# Nanobody design against Selenoprotein F

The target is Selenoprotein F from Neoptera, possibly a single domain of it: MVKRYAQARLEVCTCKFGVYPQIQAFVKSDRPSKFPNLQIKYVRGLDPIIKLMDKDGNIQDVLAIEKWDTDTVEEFLKTHLISPDEEKEDYLRTNEI

The starting binder is a nanobody, numbered sequentially along its chain: QVQLVESGGALVQPGGSLRLSCAASGFISDESFIRWYRQAPGKEREWVAGMQLMFGVKSYEDSVKGRFTISRDDARNTVYLQMNSLKPEDTAVYYCNVQYEGPYWGQGTQVTVSS

The two are predicted to dock like this:
């Protein structure tokens, strides 16, 4: 049974791209733009992780991905993120309050 | 919080060009993704183009590569979609989207490509 999530945030340091060239390749490619519920956050000094969240932004899991190759990152997101087409997005979803 | 308003949709003949605009009110972070989607009648909304602001990476759905160009004017806080060599299958309502602490969507602008 594959658990699926409403949102994901990939966190990484640009300072670590040389150590993690497969993660750099994913982040700098055209692949991330295809996932509207994927955010990339740049955190100084951080080894690459993916945070998986519900529709309200509550973190449900955190995965270390530094050993993943570029295709693995993309395939994971395809498998574990709920597609916007499968669920109509909320036009007014914000972090107000 | 960001409000988005699309404009520039029109009726054009096949082979024609249009430039869509998405005017944003409010802050757009460098960590944001800016995207264009489209939805044809009776079909699911599909991704068309995206732009990652941090590195300036632009990406396009295969059927529009070489014909569409996404761009941004930081001074005007406006995102554009230049559409060339338009085809009847490009007929749709086009939406802009900004993802930053949740998604923000515009209300859409109608593009119709018909002879």
């Amino acid at each position: 049974m594959v658990k699926r999530y409403a949102q994901a945030r990939l966190e990484v340091c640009t300072c670590k791209f040389g150590v993690y060239p497969q993660i750099q390749a994913f982040v700098k490619s055209d692949r991330p733009s295809k996932f509207p519920n994927l955010q990339i956050k740049y955190v100084r000094g951080l080894d690459p992780i993916i945070k998986l969240m519900d529709k309200d932004g509550n973190i449900q899991d955190v995965l270390a991905i530094e050993k993943w190759d570029t295709d693995t990152v993309e395939e994971f997101l395809k498998t574990h993120l709920i597609s916007p087409d499968e669920e109509k997005e909320d036009y007014l979803r914000t972090n107000e309050i | 919080q960001v409000q988005l308003v699309e404009s520039g949709g029109a009726l054009v003949q096949p082979g024609g060009s249009l430039r869509l605009s998405c005017a944003a009110s409010g802050f757009i972070s460098d960590e944001s993704f800016i995207r264009w989607y489209r939805q044809a009648p009776g079909k699911e909304r599909e991704w068309v183009a995206g732009m990652q602001l941090m590195f300036g990476v632009k990406s396009y759905e295969d059927s529009v590569k070489g014909r569409f160009t996404i761009s941004r004017d930081d001074a005007r806080n406006t995102v554009y979609l230049q559409m060339n060599s338009l085809k009847p299958e490009d007929t749709a309502v086009y939406y802009c989207n900004v993802q930053y602490e949740g998604p923000y969507w515009g209300q859409g602008t109608q593009v119709t490509v018909s002879s």

All structures and binding outcomes here come from computation, and none has been measured.

Trial 1. M54F/Q99N changes CDR2 residue M54, which rests against target Y42, and CDR3 residue Q99, which only grazes target Q7, P36 and L38. The variant comes out ahead of the starting design in the prediction and becomes the parent for the next trial. F54 keeps Y42 and reaches target T14, N99 hydrogen-bonds to the P36 backbone, and binder E31 gains a bond to the Y42 backbone. Aromatic packing and a better-placed amide could each contribute.

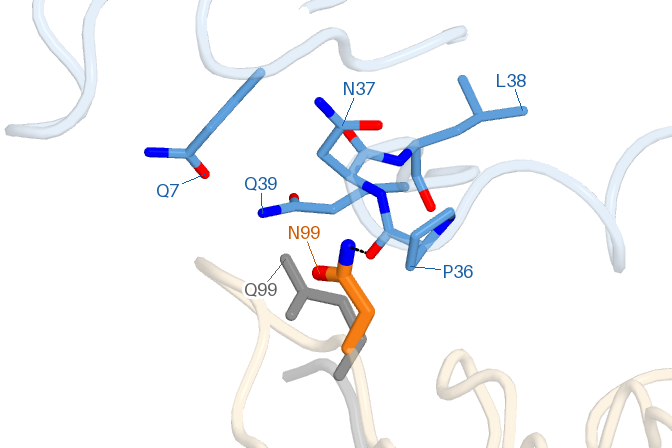
Q99N beside target Q7 and P36 to Q39, with the old side chain gray, the new one orange and target residues blue. The close-ups each come from a single predicted structure, whose polar contacts are dashed; the description keeps to bonds found in a majority of the models.

Trial 2. E31R reverses the charge of a CDR1 residue that lies against target K41 and Y42 and bonds to the Y42 backbone. The variant is predicted to bind far more weakly, and the parent stays. No reliable binding pose emerges. A long, positive side chain next to K41 is probably repelled or crowded.

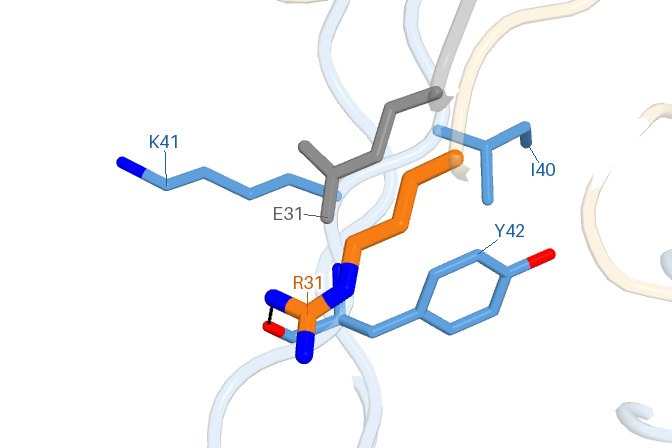
E31R with target I40, K41 and Y42.

Trial 3. V57M lengthens a CDR2 side chain that just brushes target K28 and S29. The modelled interaction is about the same, so the change is not kept. M57 lies against K28, and binder N99 gains a bond to the target L38 backbone. However, binder E31 loses its backbone bond to target Y42 and binder F55 slips off target V27, so gains and losses may cancel.

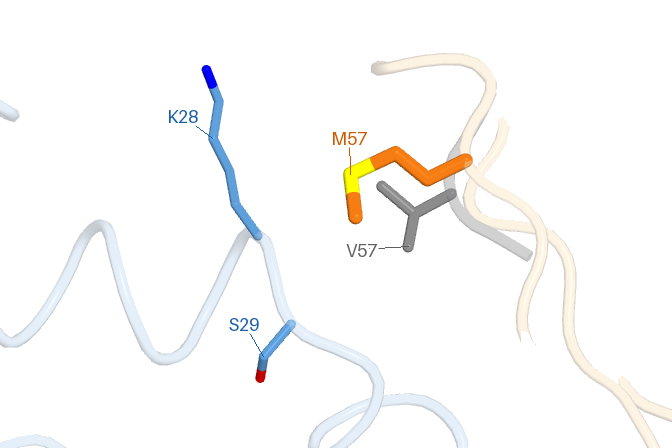
V57M next to target K28 and S29.

Trial 4. R35K/G102L alters CDR1 and CDR3. Binder R35 hydrogen-bonds to the backbone of target P32, S33 and F35 and rests on S33 and P36, while G102 hardly meets target Q7. The variant is expected to be a weaker binder and is dropped. Its pose is uncertain. Lysine keeps the charge but lacks the broad guanidinium group that can span several carbonyls, though replacing a flexible glycine could also matter.

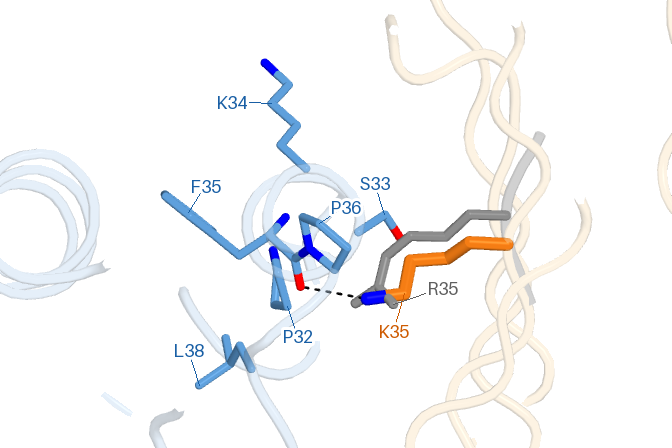
R35K among target P32 to P36 and L38.

Trial 5. V57L returns to the CDR2 valine at the edge of target K28 and S29. This variant is predicted to bind more tightly and becomes the parent. L57 sits against K28 and binder N99 bonds to the target L38 backbone, while binder F55 leaves target V27. Leucine may cover the lysine's hydrocarbon stem with less flexibility to lose than methionine, but their similar contacts do not settle why the outcomes differ.

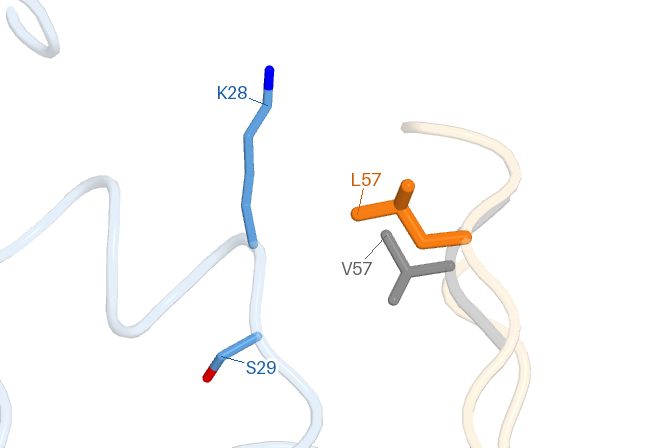
V57L alongside target K28 and S29.

Trial 6. E31T/P103T replaces CDR1 residue E31, in contact with target K41 and Y42, and CDR3 residue P103, which leans on target Q7. The prediction puts it about level with the parent, which is retained. T31 keeps only K41, and T103 skims target Q7, P36 and N37. Binder R35 adds contacts with target F35 and P36, while binder N99 trades its target L38 bond for contact with Q39. A negative charge at position 31 thus seems dispensable, at least in this pairing.

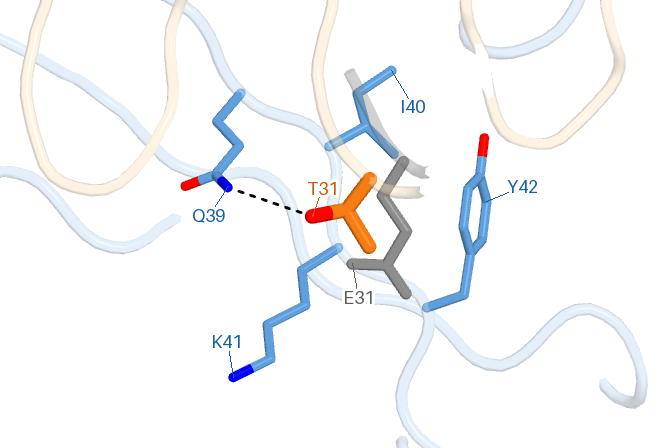
E31T facing target Q39 to Y42.

Trial 7. E31Q/S59R neutralizes the glutamate beside target K41 and Y42 and enlarges a CDR2 serine that sits against target D30. The modelled interaction gets much weaker, and both changes are discarded. The variant has no dependable pose. Since a neutral residue at 31 was tolerated in trial 6, crowding by R59 is the likelier cause, although neither change is tested alone.

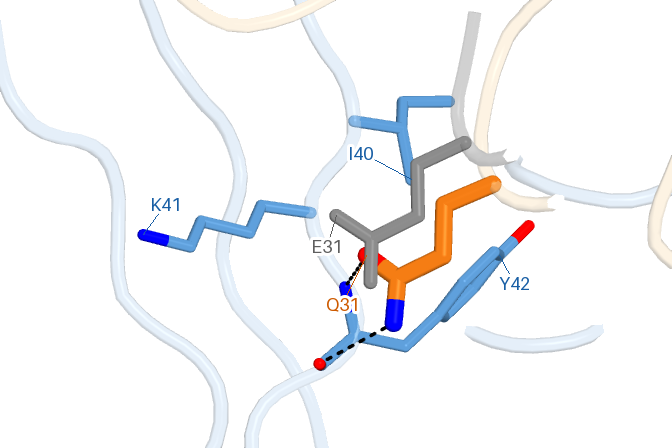
E31Q near target I40, K41 and Y42.

Trial 8. N97M/N99A removes two CDR3 amides: N97 lightly touches target P36, and N99 hydrogen-bonds to the backbone of target P36 and L38. The variant comes out far behind in the prediction and is set aside. No trustworthy pose is found. An alanine side chain cannot make those bonds, and methionine may be too large beside P36; either could be responsible.

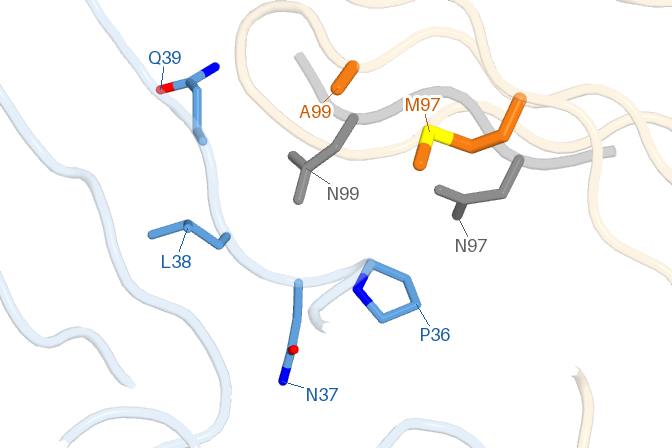
N99A and N97M with target P36 to Q39.

Trial 9. F55L/P103S changes CDR2 residue F55, nestled against target F17, K28 and Y42, and CDR3 residue P103, which rests on target Q7. The variant is expected to be a stronger binder and takes over as parent. L55 touches only Y42, while S103 hydrogen-bonds to target E87 and the P36 backbone. Binder W47 gains target D30, N99 meets target Q39, and the E101 backbone bonds to Q39. Contacts from binder E31, F54 and N99 to target Y42, T14 and L38, respectively, are lost. The new CDR3 bonds may outweigh the reduced packing, but the two changes cannot be separated.

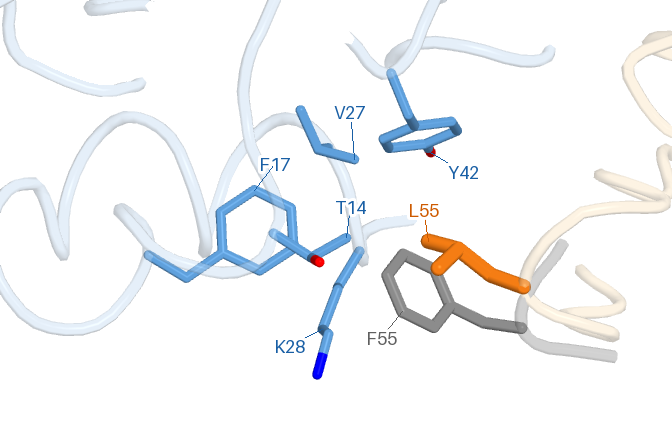
F55L amid target T14, F17, V27, K28 and Y42.

Trial 10. Q52L/S59K replaces two polar CDR2 residues. Q52 hydrogen-bonds to target Y42 and the V27 backbone, and S59 lies against target D30 and bonds to S33. Predicted binding is far weaker, so the parent stands. The model cannot place the variant with confidence. Leucine has no polar group to replace the amide, and lysine may not fit the serine's space, despite the nearby negative charge of D30.

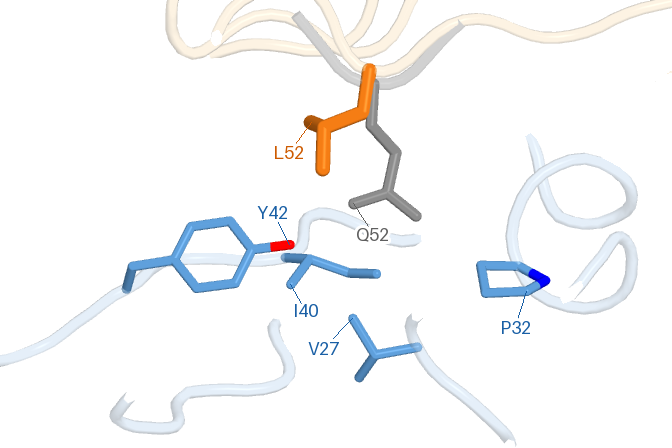
Q52L laid onto the parent's pose, with target V27, P32, I40 and Y42.

Trial 11. R35P substitutes the CDR1 arginine that now bonds to the backbone of target P32, S33, F35 and L38 and lies against S33 and P36. The variant falls far behind in the prediction and is not carried forward. It has no convincing pose. This single change points to position 35 as an anchor, although proline may distort the binder's own strand as well as remove the bonds.

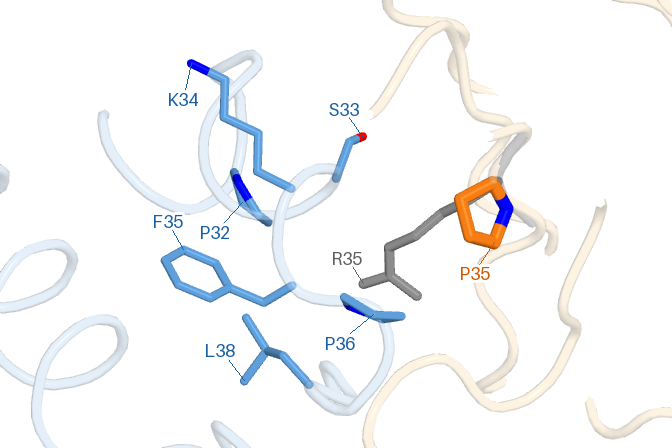
R35P overlaid on the parent's pose, with target P32 to P36 and L38.

Trial 12. K58I changes a CDR2 residue with no consistent contact with the target. Predicted binding is essentially unchanged, and the parent keeps its lysine. I58 makes no lasting contact either, which suggests that this side chain lies outside the interface.

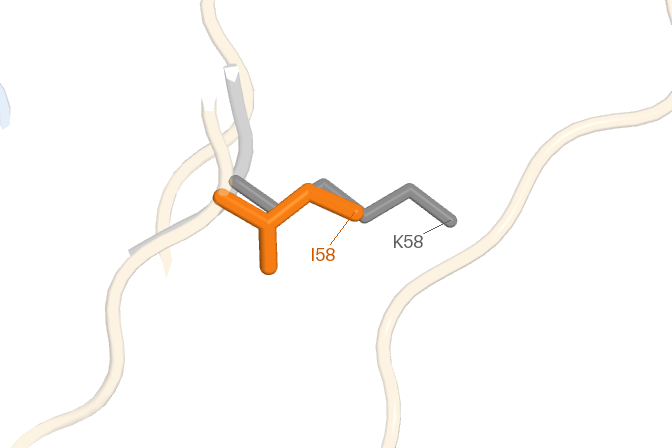
K58I, with no target residue near enough to be drawn.

Trial 13. Q52N shortens the CDR2 amide that hydrogen-bonds to target Y42 and the V27 backbone. The modelled interaction gets stronger, and this variant is the new parent. N52 keeps the Y42 bond but gives up V27, and binder E31 regains contact with Y42. The shorter amide may let the loops settle more closely around the tyrosine, making the V27 bond expendable.

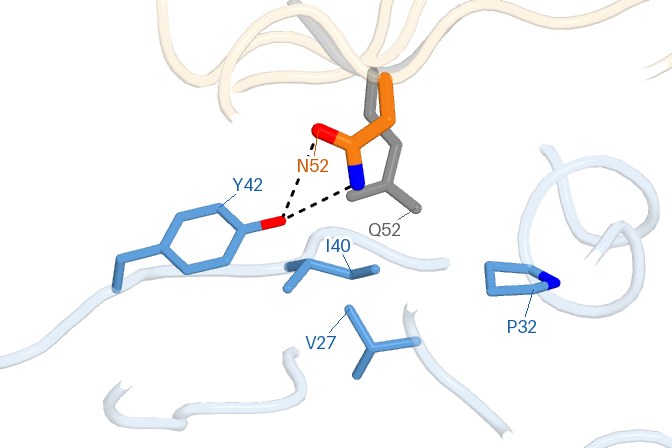
Q52N with target V27, P32, I40 and Y42.

Trial 14. R35F/F54Y changes the CDR1 arginine bonded to the backbone of target P32, S33, F35 and L38, along with the CDR2 phenylalanine against target Y42. The variant is expected to be a much weaker binder and is dropped. No reliable pose results. A phenyl ring cannot donate hydrogen bonds to those carbonyls, in keeping with the other substitutions at 35. The effect of F54Y itself remains unknown.

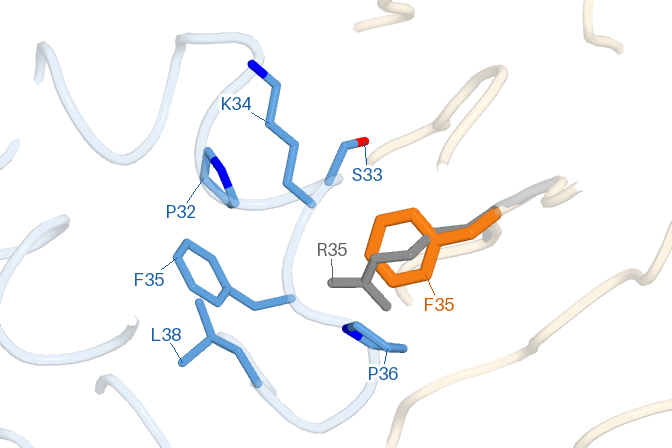
R35F placed on the parent's pose, with target P32 to P36 and L38.

Trial 15. E101D/G102R alters neighbors in CDR3. E101 bonds through its backbone to target Q39, and G102 only grazes target Q7. The variant is predicted to bind more weakly, leaving the parent in place. D101 preserves the bond, while R102 merely brushes target Q7, Q39, T94 and N95. The contacts offer no clear explanation, though the loop may need glycine's flexibility.

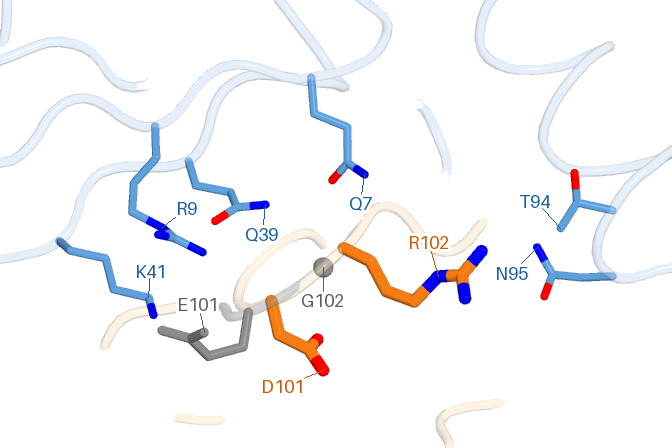
E101D and G102R near target Q7, R9, Q39, K41, T94 and N95.

Trial 16. N99F puts a ring in place of the CDR3 amide that bonds to the target P36 backbone and rests on Q39. The modelled interaction becomes far weaker, and the change is rejected. F99 spreads over target Q7, N37, L38 and Q39, but the P36 bond disappears, as does the bond from binder E101 to Q39. Extra packing apparently cannot replace hydrogen bonds along this polar stretch.

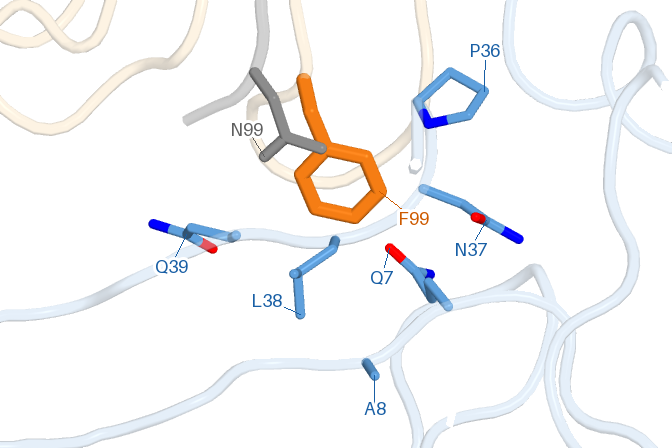
N99F against target Q7, A8 and P36 to Q39.

Trial 17. Y100Q/E101D changes CDR3 residues Y100, which scarcely touches target Q39, and E101, whose backbone bonds to it. The variant comes out far behind in the prediction and is not kept. The backbone bond to Q39 moves to Q100, leaving D101 in only faint contact. The loop may have shifted, but so small an exchange does not explain so large a loss. E101D also appears in trial 15, though never alone.

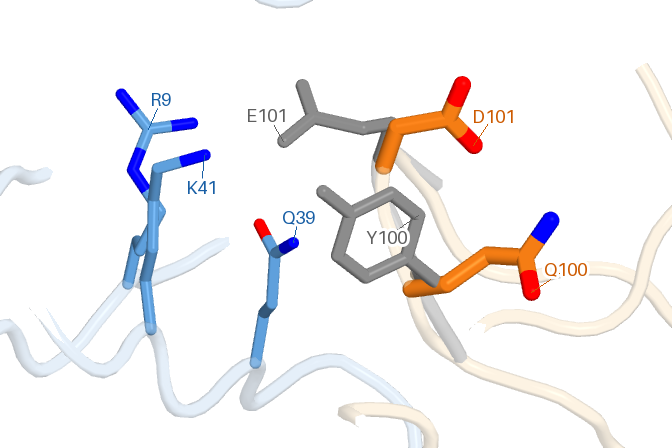
E101D and Y100Q beside target R9, Q39 and K41.

The best design is the one from trial 13, carrying Q52N/M54F/F55L/V57L/Q99N/P103S. It has a confidently modelled interface and is predicted to bind far more tightly than the starting nanobody.

Its sequence is: QVQLVESGGALVQPGGSLRLSCAASGFISDESFIRWYRQAPGKEREWVAGMNLFLGLKSYEDSVKGRFTISRDDARNTVYLQMNSLKPEDTAVYYCNVNYEGSYWGQGTQVTVSS

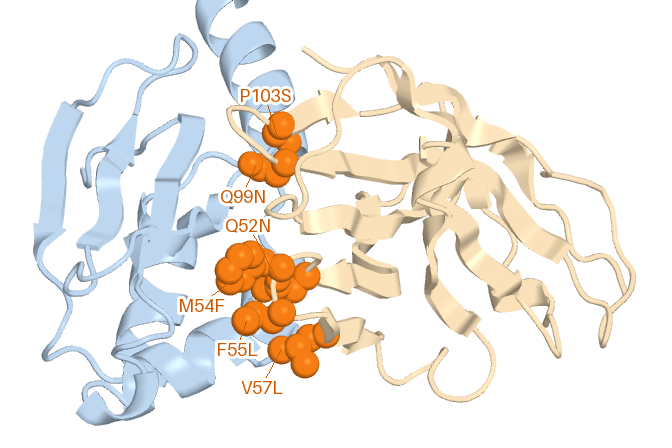
The final complex, with the target pale blue, the binder pale orange and the side chains that differ from the start as orange spheres.

Against this target, the predictions favor hydrogen bonding to the exposed backbone from P32 to L38. Arginine at binder position 35 appears central, supported by a short amide at 99 and a serine at 103, both bonded to target P36. The backbone of binder E101 holds target Q39. Around these bonds, binder F33, Y37, W47 and W105 provide aromatic packing on target residues including P32, S33, K34 and P36, although none was varied.

In CDR2, the predictions favor asparagine at 52 bonded to target Y42, with phenylalanine at 54 against the same ring and leucine at 57 on target K28. A small serine at 59 fits beside target D30 and S33. Leucine is accommodated at 55, and position 58 appears tolerant. Only Q52N and V57L show a predicted gain on their own.

The clearest things to avoid are arginine at binder position 31, proline at 35 and phenylalanine at 99. Paired changes also argue, less directly, against other replacements of R35, loss of the amides at 52 and 99, long basic residues at 59, bulk at 97 or 102, and aspartate at 101.